Antibody Fv design against a Eucalyptus helical domain protein

The target was a Eucalyptus protein containing a bifunctional inhibitor/plant lipid transfer protein/seed storage helical domain, and the sequence used may cover only one domain of it. The site lay across several helices and their adjoining loops.

Target sequence: MTRKGPSPLVTSLLVTALILSSQLAPRVEAVCDASRLLPCLPAFGSPYVQPTAECCGRLKEQQPCLCDFMKDPRYRKYVDSPRAKEILQTCQIPYPRC

Starting antibody Fv: VH: EVQLQQSGPELVKPGASVKMSCKASGYTFTVGVMHWNKQSHGKSLEWIGYIIPYYGQTGYNHKFKGKATLTVDKSSSTAYMDVRTLTSEDSAVYYCGRWDPFDDDYWGQGTTLTVSS VL: DVLMTQTPLSLPVSLGDQASISCRSSQTLLDKFGNNLLEWYLQKPGQSPKLLIYKASNRISGVPDRFSGSGSGTDFTLKISRVEAEDLGVYYCFQSLQIPFTFGGGTKLEIK

Structure prediction before any mutation:
């Protein structure tokens, strides 16, 4: 948020630099959170449980991160599996090309 | 290792209700689905229903709708089945079971229910 | 409801024989992904059932390769190439495509 104190020129340069830095931050940090996929756990664990609308929404939200999750040993069992392909297909989400 | 420990045998009178338990250990309780099955003496298995521990959502075999009620307690990793308005036809061994497409299917040891006047 | 019909009801064998158990469903068990949602269980005396085969043909880890599952759609077979004493018990097929999920009536594999 705004900080008051320095001259208007210095303040303007600092705000510009902060904005540019945040815009250049890796998109992964701003978006990726595997805990957002917790509503999908039942569908990942059972072939007859269909993903809910909440699960599908969370997968769409985390779609840019799926390749990172597939490389992470904590999540790979779930997201790099034949069942994950079925879930993504049901949610109409393209399977990521990693 | 995955274990499903079921409550002990029950001897009850017709018209009563019974609540049996299935305590899970060795896996994340909220992943997947817990199933319940009935096996009457000398007969095949019947699927009663499932419960999704994460949501508490259930699905029932229509034959058991209103007869059996499935619940979970996430804090103790325990699934419950309440069987109501008991008759001699409810005498059976009841199994809880966990099915996981990444691991083996696991069953409890069964709870024997005897309904006798 | 999907009716699961197993034959035979009783299968007497000598140790070392081949055994074949049939399961027929009243409706296809193929899902939209091409999986046959058909399982085989063995229940030994005094024990709970144990899963042997899932999706018609995939053995669970630790199940000997003398067990094989085959079939598609409505007709499925479990074969045991050389029966051993530990294989005796009641075999059930099970469909998990449609609620209510349903078991076959069982096939008792027993010594002649």
């Amino acid at each position: 948020m705004t900080r008051k104190g320095p001259s208007p020129l210095v303040t303007s340069l600092l705000v510009t630099a902060l904005i540019l830095s945040s815009q250049l931050a890796p998109r992964v940090e701003a978006v990726c959170d595997a805990s957002r996929l917790l509503p999908c756990l039942p569908a990942f664990g059972s072939p007859y449980v269909q993903p809910t609308a909440e699960c599908c929404g969370r997968l769409k939200e985390q779609q840019p991160c799926l390749c990172d999750f597939m490389k992470d040993p904590r999540y790979r069992k779930y997201v790099d599996s034949p069942r994950a392909k079925e879930i993504l297909q049901t949610c109409q989400i393209p399977y990521p090309r990693c | 290792e995955v274990q499903l420990q079921q409550s002990g045998p029950e001897l009850v009178k017709p018209g009563a209700s019974v609540k049996m338990s299935c305590k899970a250990s060795g896996y994340t309780f909220t992943v997947g689905v817990m199933h319940w099955n009935k096996q009457s003496h000398g007969k095949s298995l019947e699927w009663i229903g499932y419960i999704i521990p994460y949501y508490g959502q259930t699905g029932y075999n229509h034959k058991f709708k209103g007869k059996a009620t499935l619940t979970v307690d996430k804090s103790s990793s325990t699934a419950y089945m309440d069987v109501r308005t008991l008759t001699s036809e409810d005498s059976a061994v009841y199994y809880c079971g966990r099915w996981d497409p990444f691991d083996d299917d696991y069953w409890g040891q069964g709870t024997t229910l005897t309904v006798s006047s | 409801d999907v009716l699961m019909t197993q034959t035979p009801l009783s299968l007497p064998v000598s140790l070392g024989d081949q055994a074949s158990i049939s399961c027929r469903s009243s409706q296809t068990l193929l899902d939209k992904f091409g999986n046959n949602l058909l399982e085989w269980y063995l229940q030994k005396p005094g024990q709970s059932p144990k899963l042997l085969i899932y999706k018609a043909s995939n053995r669970i880890s630790g199940v000997p390769d003398r067990f094989s599952g085959s079939g598609s759609g409505t007709d499925f077979t479990l074969k045991i190439s050389r029966v051993e004493a530990e294989d005796l018990g009641v075999y059930y097929c099970f469909q998990s495509l449609q609620i209510p999920f349903t078991f076959g009536g069982g096939t008792k594999l027993e010594i002649k």

Nothing was tested in the laboratory, and every structure and effect on binding was a model's prediction. Binder residues carry H: for the heavy chain or L: for the light chain, and unprefixed residues belong to the target. Numbering is sequential along each chain and follows no antibody scheme.

The site comprised a helical stretch from Leu38 to Gly45, the following loop with Pro47, Tyr48, Val49 and Thr52, and a largely polar patch from Lys77 to Gln89. Each mutant was made from the best design so far and compared with it.

1. The predicted effect of H:tyrosine 54 to tryptophan on binding was about neutral. In CDR-H2, the tyrosine had rested against Leu38, Pro39 and Pro42, while the tryptophan touched Leu38 and Pro39. Either aromatic ring seemed adequate for this nonpolar surface, and the tyrosine was retained.

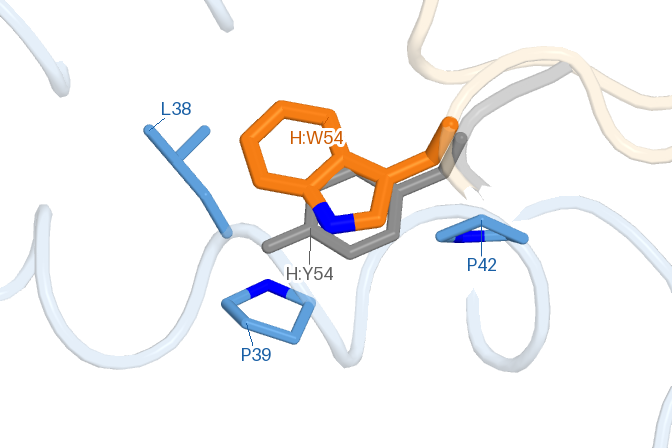
H:tyrosine 54 (gray) to tryptophan (orange) beside target Leu38, Pro39 and Pro42 (blue), with the old binder laid onto the new pose. Each close-up shows one of several predicted models, with close polar atoms joined by dashes; the discussion ignores those that don't recur across predictions.

2. H:proline 101 to glutamate together with L:phenylalanine 33 to tryptophan was a predicted winner for binding. In CDR-H3, H:Glu101 kept the proline's contact with Gly45 and added a backbone-to-backbone hydrogen bond to it, plausibly because glutamate has the amide hydrogen that proline lacks. In CDR-L1, the phenylalanine had lain against Glu86 and Gln89, whereas the tryptophan both touched and hydrogen-bonded to Glu86. The pose shifted, bringing H:Tyr50 onto Tyr48 and H:Val31 onto Leu38, moving H:Val33 from Ser46 to Pro42, and taking H:Tyr54 off Leu38 and Pro42. Neither mutation could be credited alone, and both were carried forward.

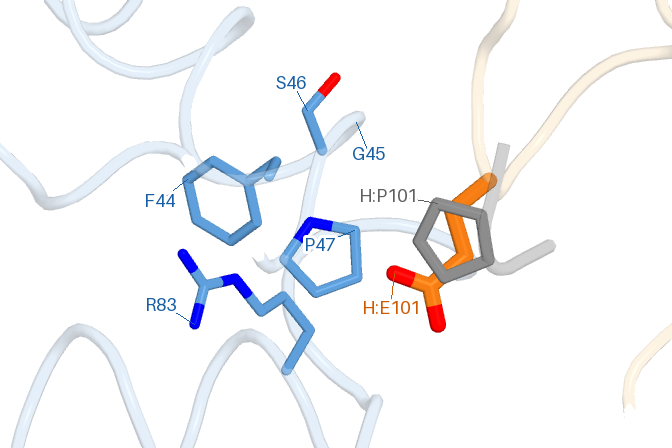
H:proline 101 to glutamate, with target Phe44, Gly45, Ser46, Pro47 and Arg83.

3. With H:histidine 35 to valine, modelled affinity was severely compromised. This CDR-H1 histidine had pressed against Tyr48 and formed a hydrogen bond with it, and the mutant could not be placed reliably on the target. Valine is shorter and has no polar side-chain group, so it probably supplied neither interaction.

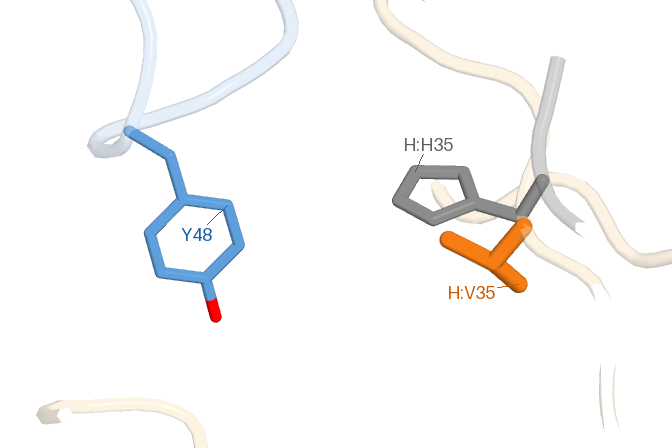
H:histidine 35 to valine, with target Tyr48.

4. When H:tyrosine 55 was changed to tryptophan, the antibody was expected to bind worse. The CDR-H2 tyrosine had hydrogen-bonded to Thr52 and the backbone of Pro39. Tryptophan touched Pro39, Pro42 and Thr52 but made neither bond. The pose shifted and picked up contacts with Leu38, Pro47 and Glu86 elsewhere, which apparently did not make up for the missing hydroxyl.

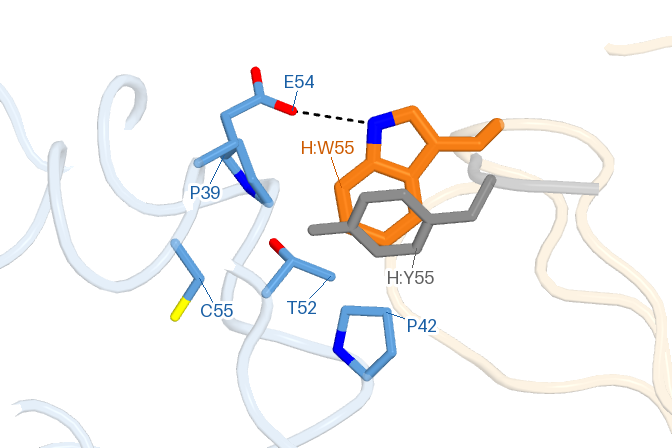
H:tyrosine 55 to tryptophan, with target Pro39, Pro42, Thr52, Glu54 and Cys55.

5. For H:tyrosine 50 to proline, the computed change in binding was a large decrease. The tyrosine, at the start of CDR-H2, had leaned on Tyr48, and no dependable pose emerged for the mutant. Proline removed the aromatic ring and may also have distorted the backbone leading into the loop.

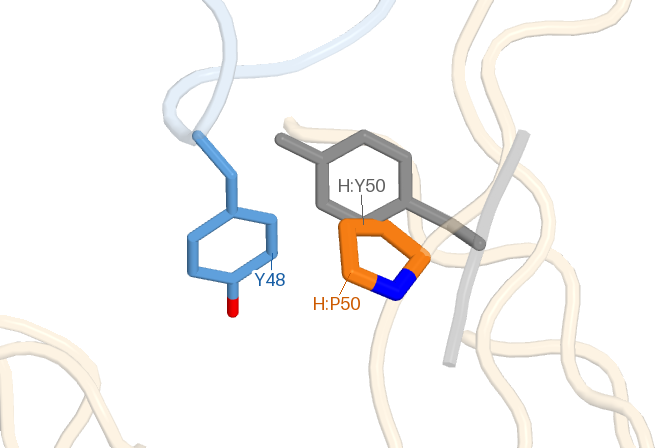
H:tyrosine 50 to proline, with target Tyr48.

6. The predicted effect of L:serine 96 to isoleucine, judged against the best design so far, was an improvement. In that design the CDR-L3 serine had no consistent contact with the target. Isoleucine reached Pro47 and Tyr48, whose rings likely suited a larger nonpolar neighbour. Elsewhere H:Asp100 met Gly45, L:Leu37 met Pro47 and L:Asn35 hydrogen-bonded to Glu86, while H:Val31 left Leu38. The mutation was carried forward.

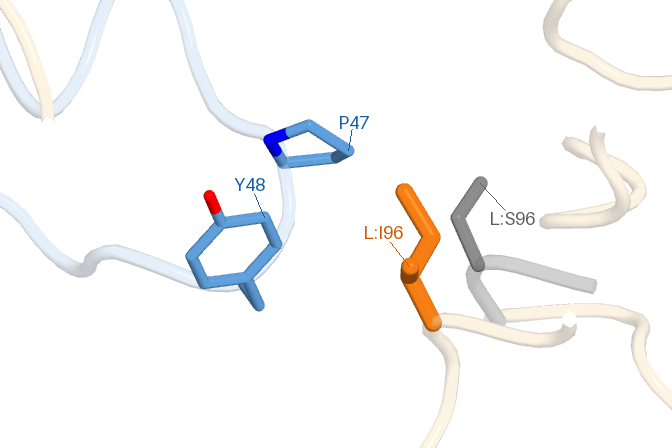
L:serine 96 to isoleucine, with target Pro47 and Tyr48.

7. L:phenylalanine 101 to arginine was a predicted loser for binding, by a wide margin. The CDR-L3 phenylalanine had sat against Tyr48, and with arginine the modelled complex became uncertain. A long, charged side chain was probably a poor substitute for a nonpolar ring here.

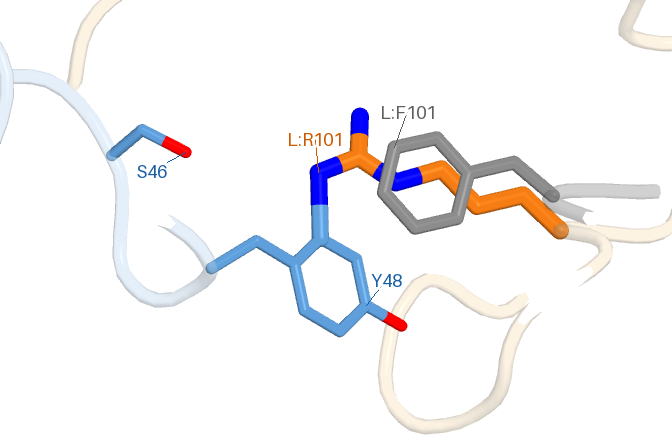
L:phenylalanine 101 to arginine, with target Ser46 and Tyr48.

8. With H:isoleucine 52 to valine and L:phenylalanine 101 to glycine, computed affinity was compromised. The CDR-H2 isoleucine had spanned Pro42 and Val49, but valine reached only Pro42. Glycine gave up the phenylalanine's contact with Tyr48, and L:Ile96 also came off Pro47. Both mutations removed nonpolar surface, the likely cause, though their shares could not be separated.

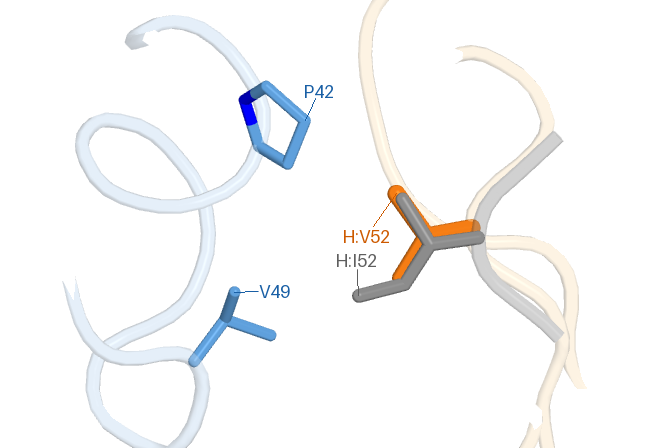
H:isoleucine 52 to valine, with target Pro42 and Val49.

9. When L:phenylalanine 101 was changed to tryptophan, the antibody was predicted to bind far worse. Phenylalanine had fitted against Tyr48, whereas the tryptophan mutant gave no trustworthy pose. Aromatic character alone appeared insufficient, and the larger ring may have crowded the space around Tyr48.

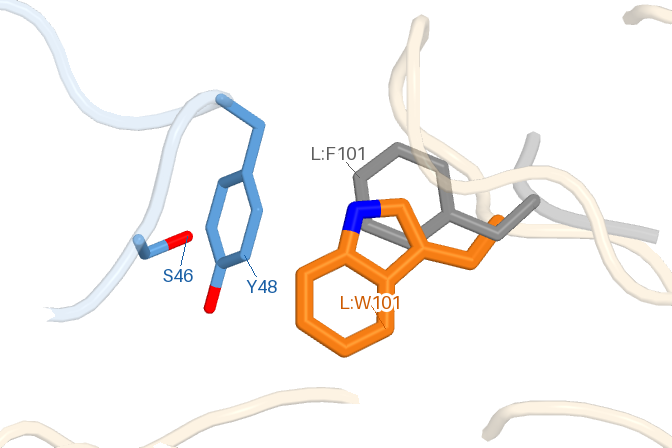
L:phenylalanine 101 to tryptophan, with target Ser46 and Tyr48.

10. For H:tyrosine 50 to tryptophan, the modelled change in binding was a decrease. Tyrosine had touched Tyr48, but tryptophan found no stable partner on the target, and H:Val31 lost Leu41. Taken with the proline mutant, this suggested that the position needed a ring of the right shape to meet Tyr48.

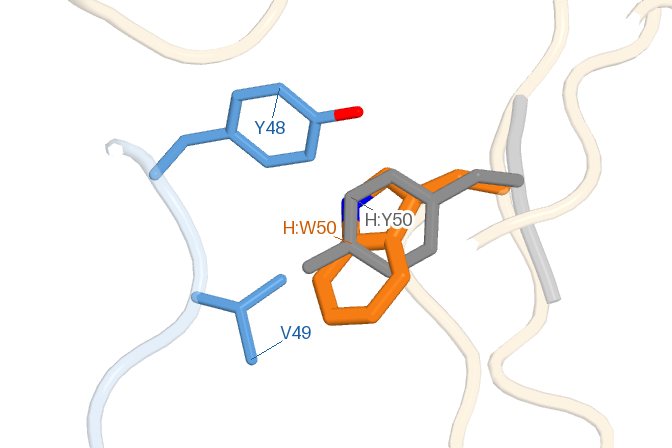
H:tyrosine 50 to tryptophan, with target Tyr48 and Val49.

11. The computed effect of L:tryptophan 33 to arginine on binding was a large reduction. In the best design so far, the tryptophan lay against Glu86 and Gln89. Arginine touched Pro82 and formed a salt bridge with Glu86, while H:Asp103 gained another with Lys77 and L:Asp31 no longer sat near the like charge of Glu86. However, L:Asn35 lost its hydrogen bond to Glu86 and L:Leu37 left Pro47. The contacts did not readily explain so large a drop, though a broad ring may have been worth more here than charge pairing.

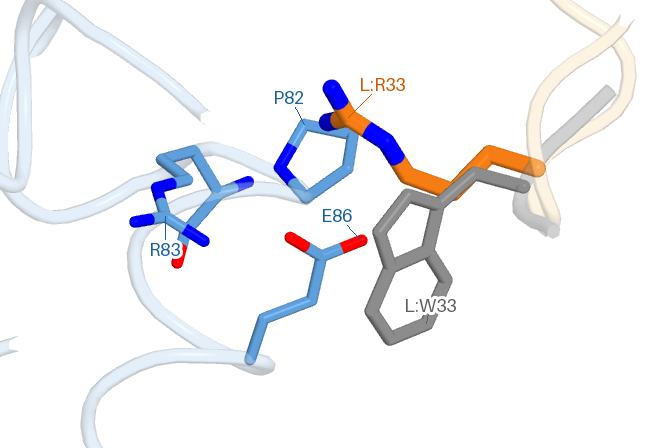
L:tryptophan 33 to arginine near target Pro82, Arg83 and Glu86, with the old binder laid onto the new pose.

12. H:isoleucine 52 to phenylalanine was a heavy loser in predicted binding. Isoleucine had nestled against Pro42 and Val49, and the mutant's position on the target could not be established. The rigid ring was probably too bulky for that space.

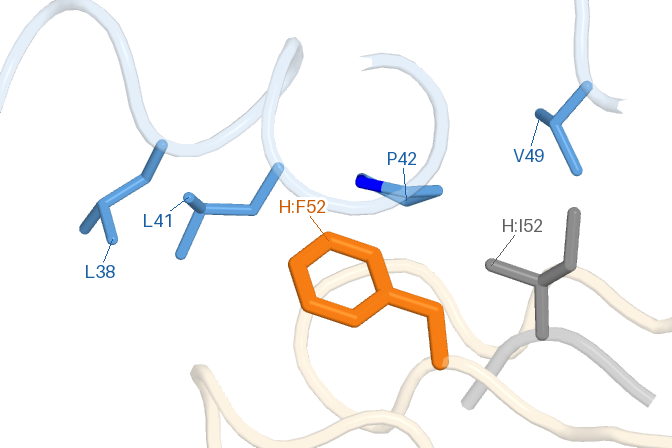
H:isoleucine 52 to phenylalanine, with target Leu38, Leu41, Pro42 and Val49.

13. With L:leucine 37 to asparagine, predicted affinity was compromised. The CDR-L1 leucine had rested on Pro47, while asparagine made no lasting contact and L:Ile96 lost Pro47 as well. A polar amide seemed ill suited to covering the proline's hydrocarbon ring.

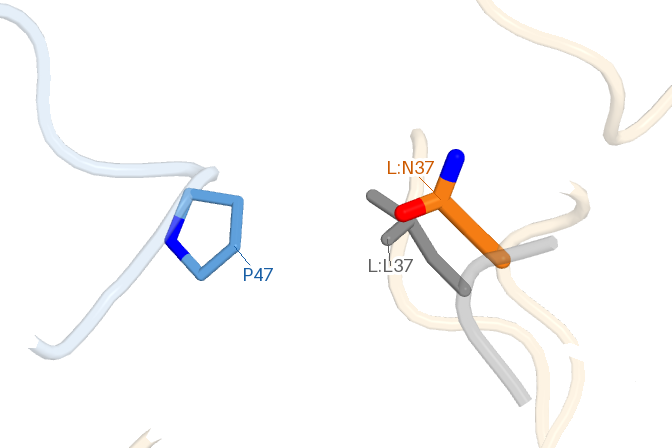
L:leucine 37 to asparagine, with target Pro47.

14. When H:glycine 32 to valine was combined with H:isoleucine 52 to threonine, the antibody was expected to bind much worse. The CDR-H1 glycine had only grazed Pro42, and the isoleucine had contacted Pro42 and Val49. No convincing pose was found for the mutant. Added bulk at H:32, a smaller and more polar side chain at H:52, or both could have been responsible.

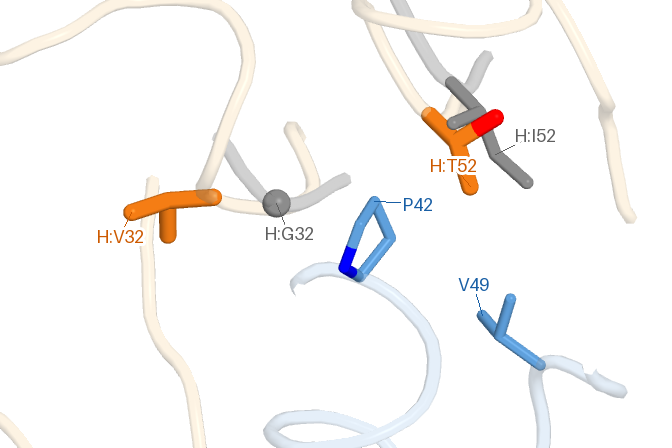
H:isoleucine 52 to threonine and H:glycine 32 to valine, with target Pro42 and Val49.

15. For H:valine 31 to threonine with H:aspartate 100 to serine, there was essentially no predicted change in binding. In CDR-H1, threonine kept the Leu41 contact of the similarly shaped valine. In CDR-H3, serine only brushed Gly45, where aspartate had rested against it. Both mutations seemed tolerated, although opposing effects could have cancelled, and neither was kept.

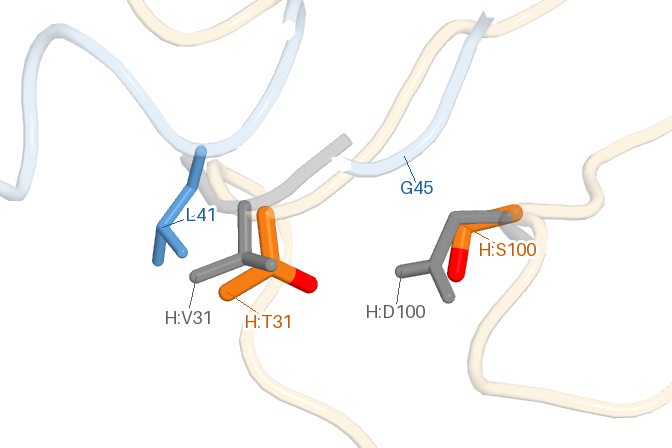
H:valine 31 to threonine and H:aspartate 100 to serine, with target Leu41 and Gly45.

16. The modelled effect of H:valine 31 to glycine on binding was an improvement. Valine had sat against Leu41, while glycine merely skimmed Leu38, Leu41 and Pro42, so local contacts did not account for the gain. Elsewhere H:Tyr54 reached Glu54 and H:Asp103 formed a salt bridge with Lys77. Removing the branched side chain, a shape threonine had preserved, may have let the nearby loops settle more favorably. The mutation was carried forward.

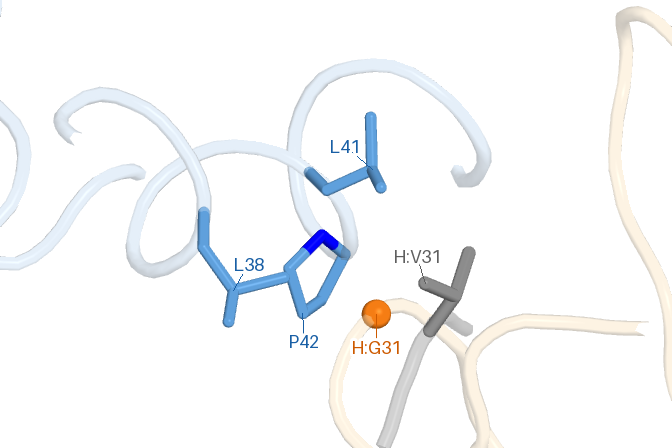
H:valine 31 to glycine, with target Leu38, Leu41 and Pro42.

The best design overall was mutant 16, which combined H:valine 31 to glycine, H:proline 101 to glutamate, L:phenylalanine 33 to tryptophan and L:serine 96 to isoleucine. It was predicted to bind far better than the starting Fv, and its interface was modelled with confidence.

Final sequence: VH: EVQLQQSGPELVKPGASVKMSCKASGYTFTGGVMHWNKQSHGKSLEWIGYIIPYYGQTGYNHKFKGKATLTVDKSSSTAYMDVRTLTSEDSAVYYCGRWDEFDDDYWGQGTTLTVSS VL: DVLMTQTPLSLPVSLGDQASISCRSSQTLLDKWGNNLLEWYLQKPGQSPKLLIYKASNRISGVPDRFSGSGSGTDFTLKISRVEAEDLGVYYCFQILQIPFTFGGGTKLEIK

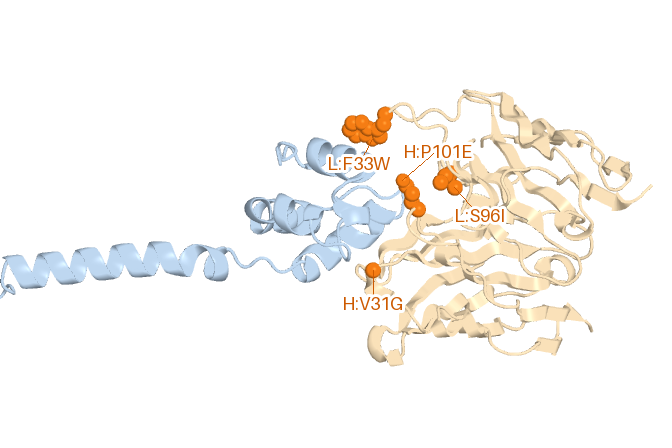
The whole final complex, with the target pale blue, the binder pale orange and the side chains that differ from the start as orange spheres.

Against this target, the predictions favored a close fit around Pro47 and Tyr48. Tyr48 was best served by a hydrogen-bonding histidine at H:35, tyrosine at H:50 and phenylalanine at L:101, with aliphatic side chains at L:96 and L:37 covering Pro47. Nearby, they favored isoleucine at H:52 against Pro42 and Val49, and tyrosine at H:55 to bond with Thr52 and the Pro39 backbone. H:54 accepted tyrosine or tryptophan, and H:31 did best with no side chain.

The predictions also favored a hydrogen-bonding backbone at H:101, facing Gly45, paired with tryptophan at L:33, against Glu86 and Gln89. H:Phe102 lay against Phe44, Gly45, Lys77, Tyr78 and Ser81, while H:Asp103 and L:Asn35 made polar links to Lys77 and Glu86, but these positions were never varied. The models disfavored larger rings at H:50, H:55 and L:101, an aromatic ring at H:52, arginine at L:33 or L:101, proline at H:50, valine at H:35 and a polar amide at L:37.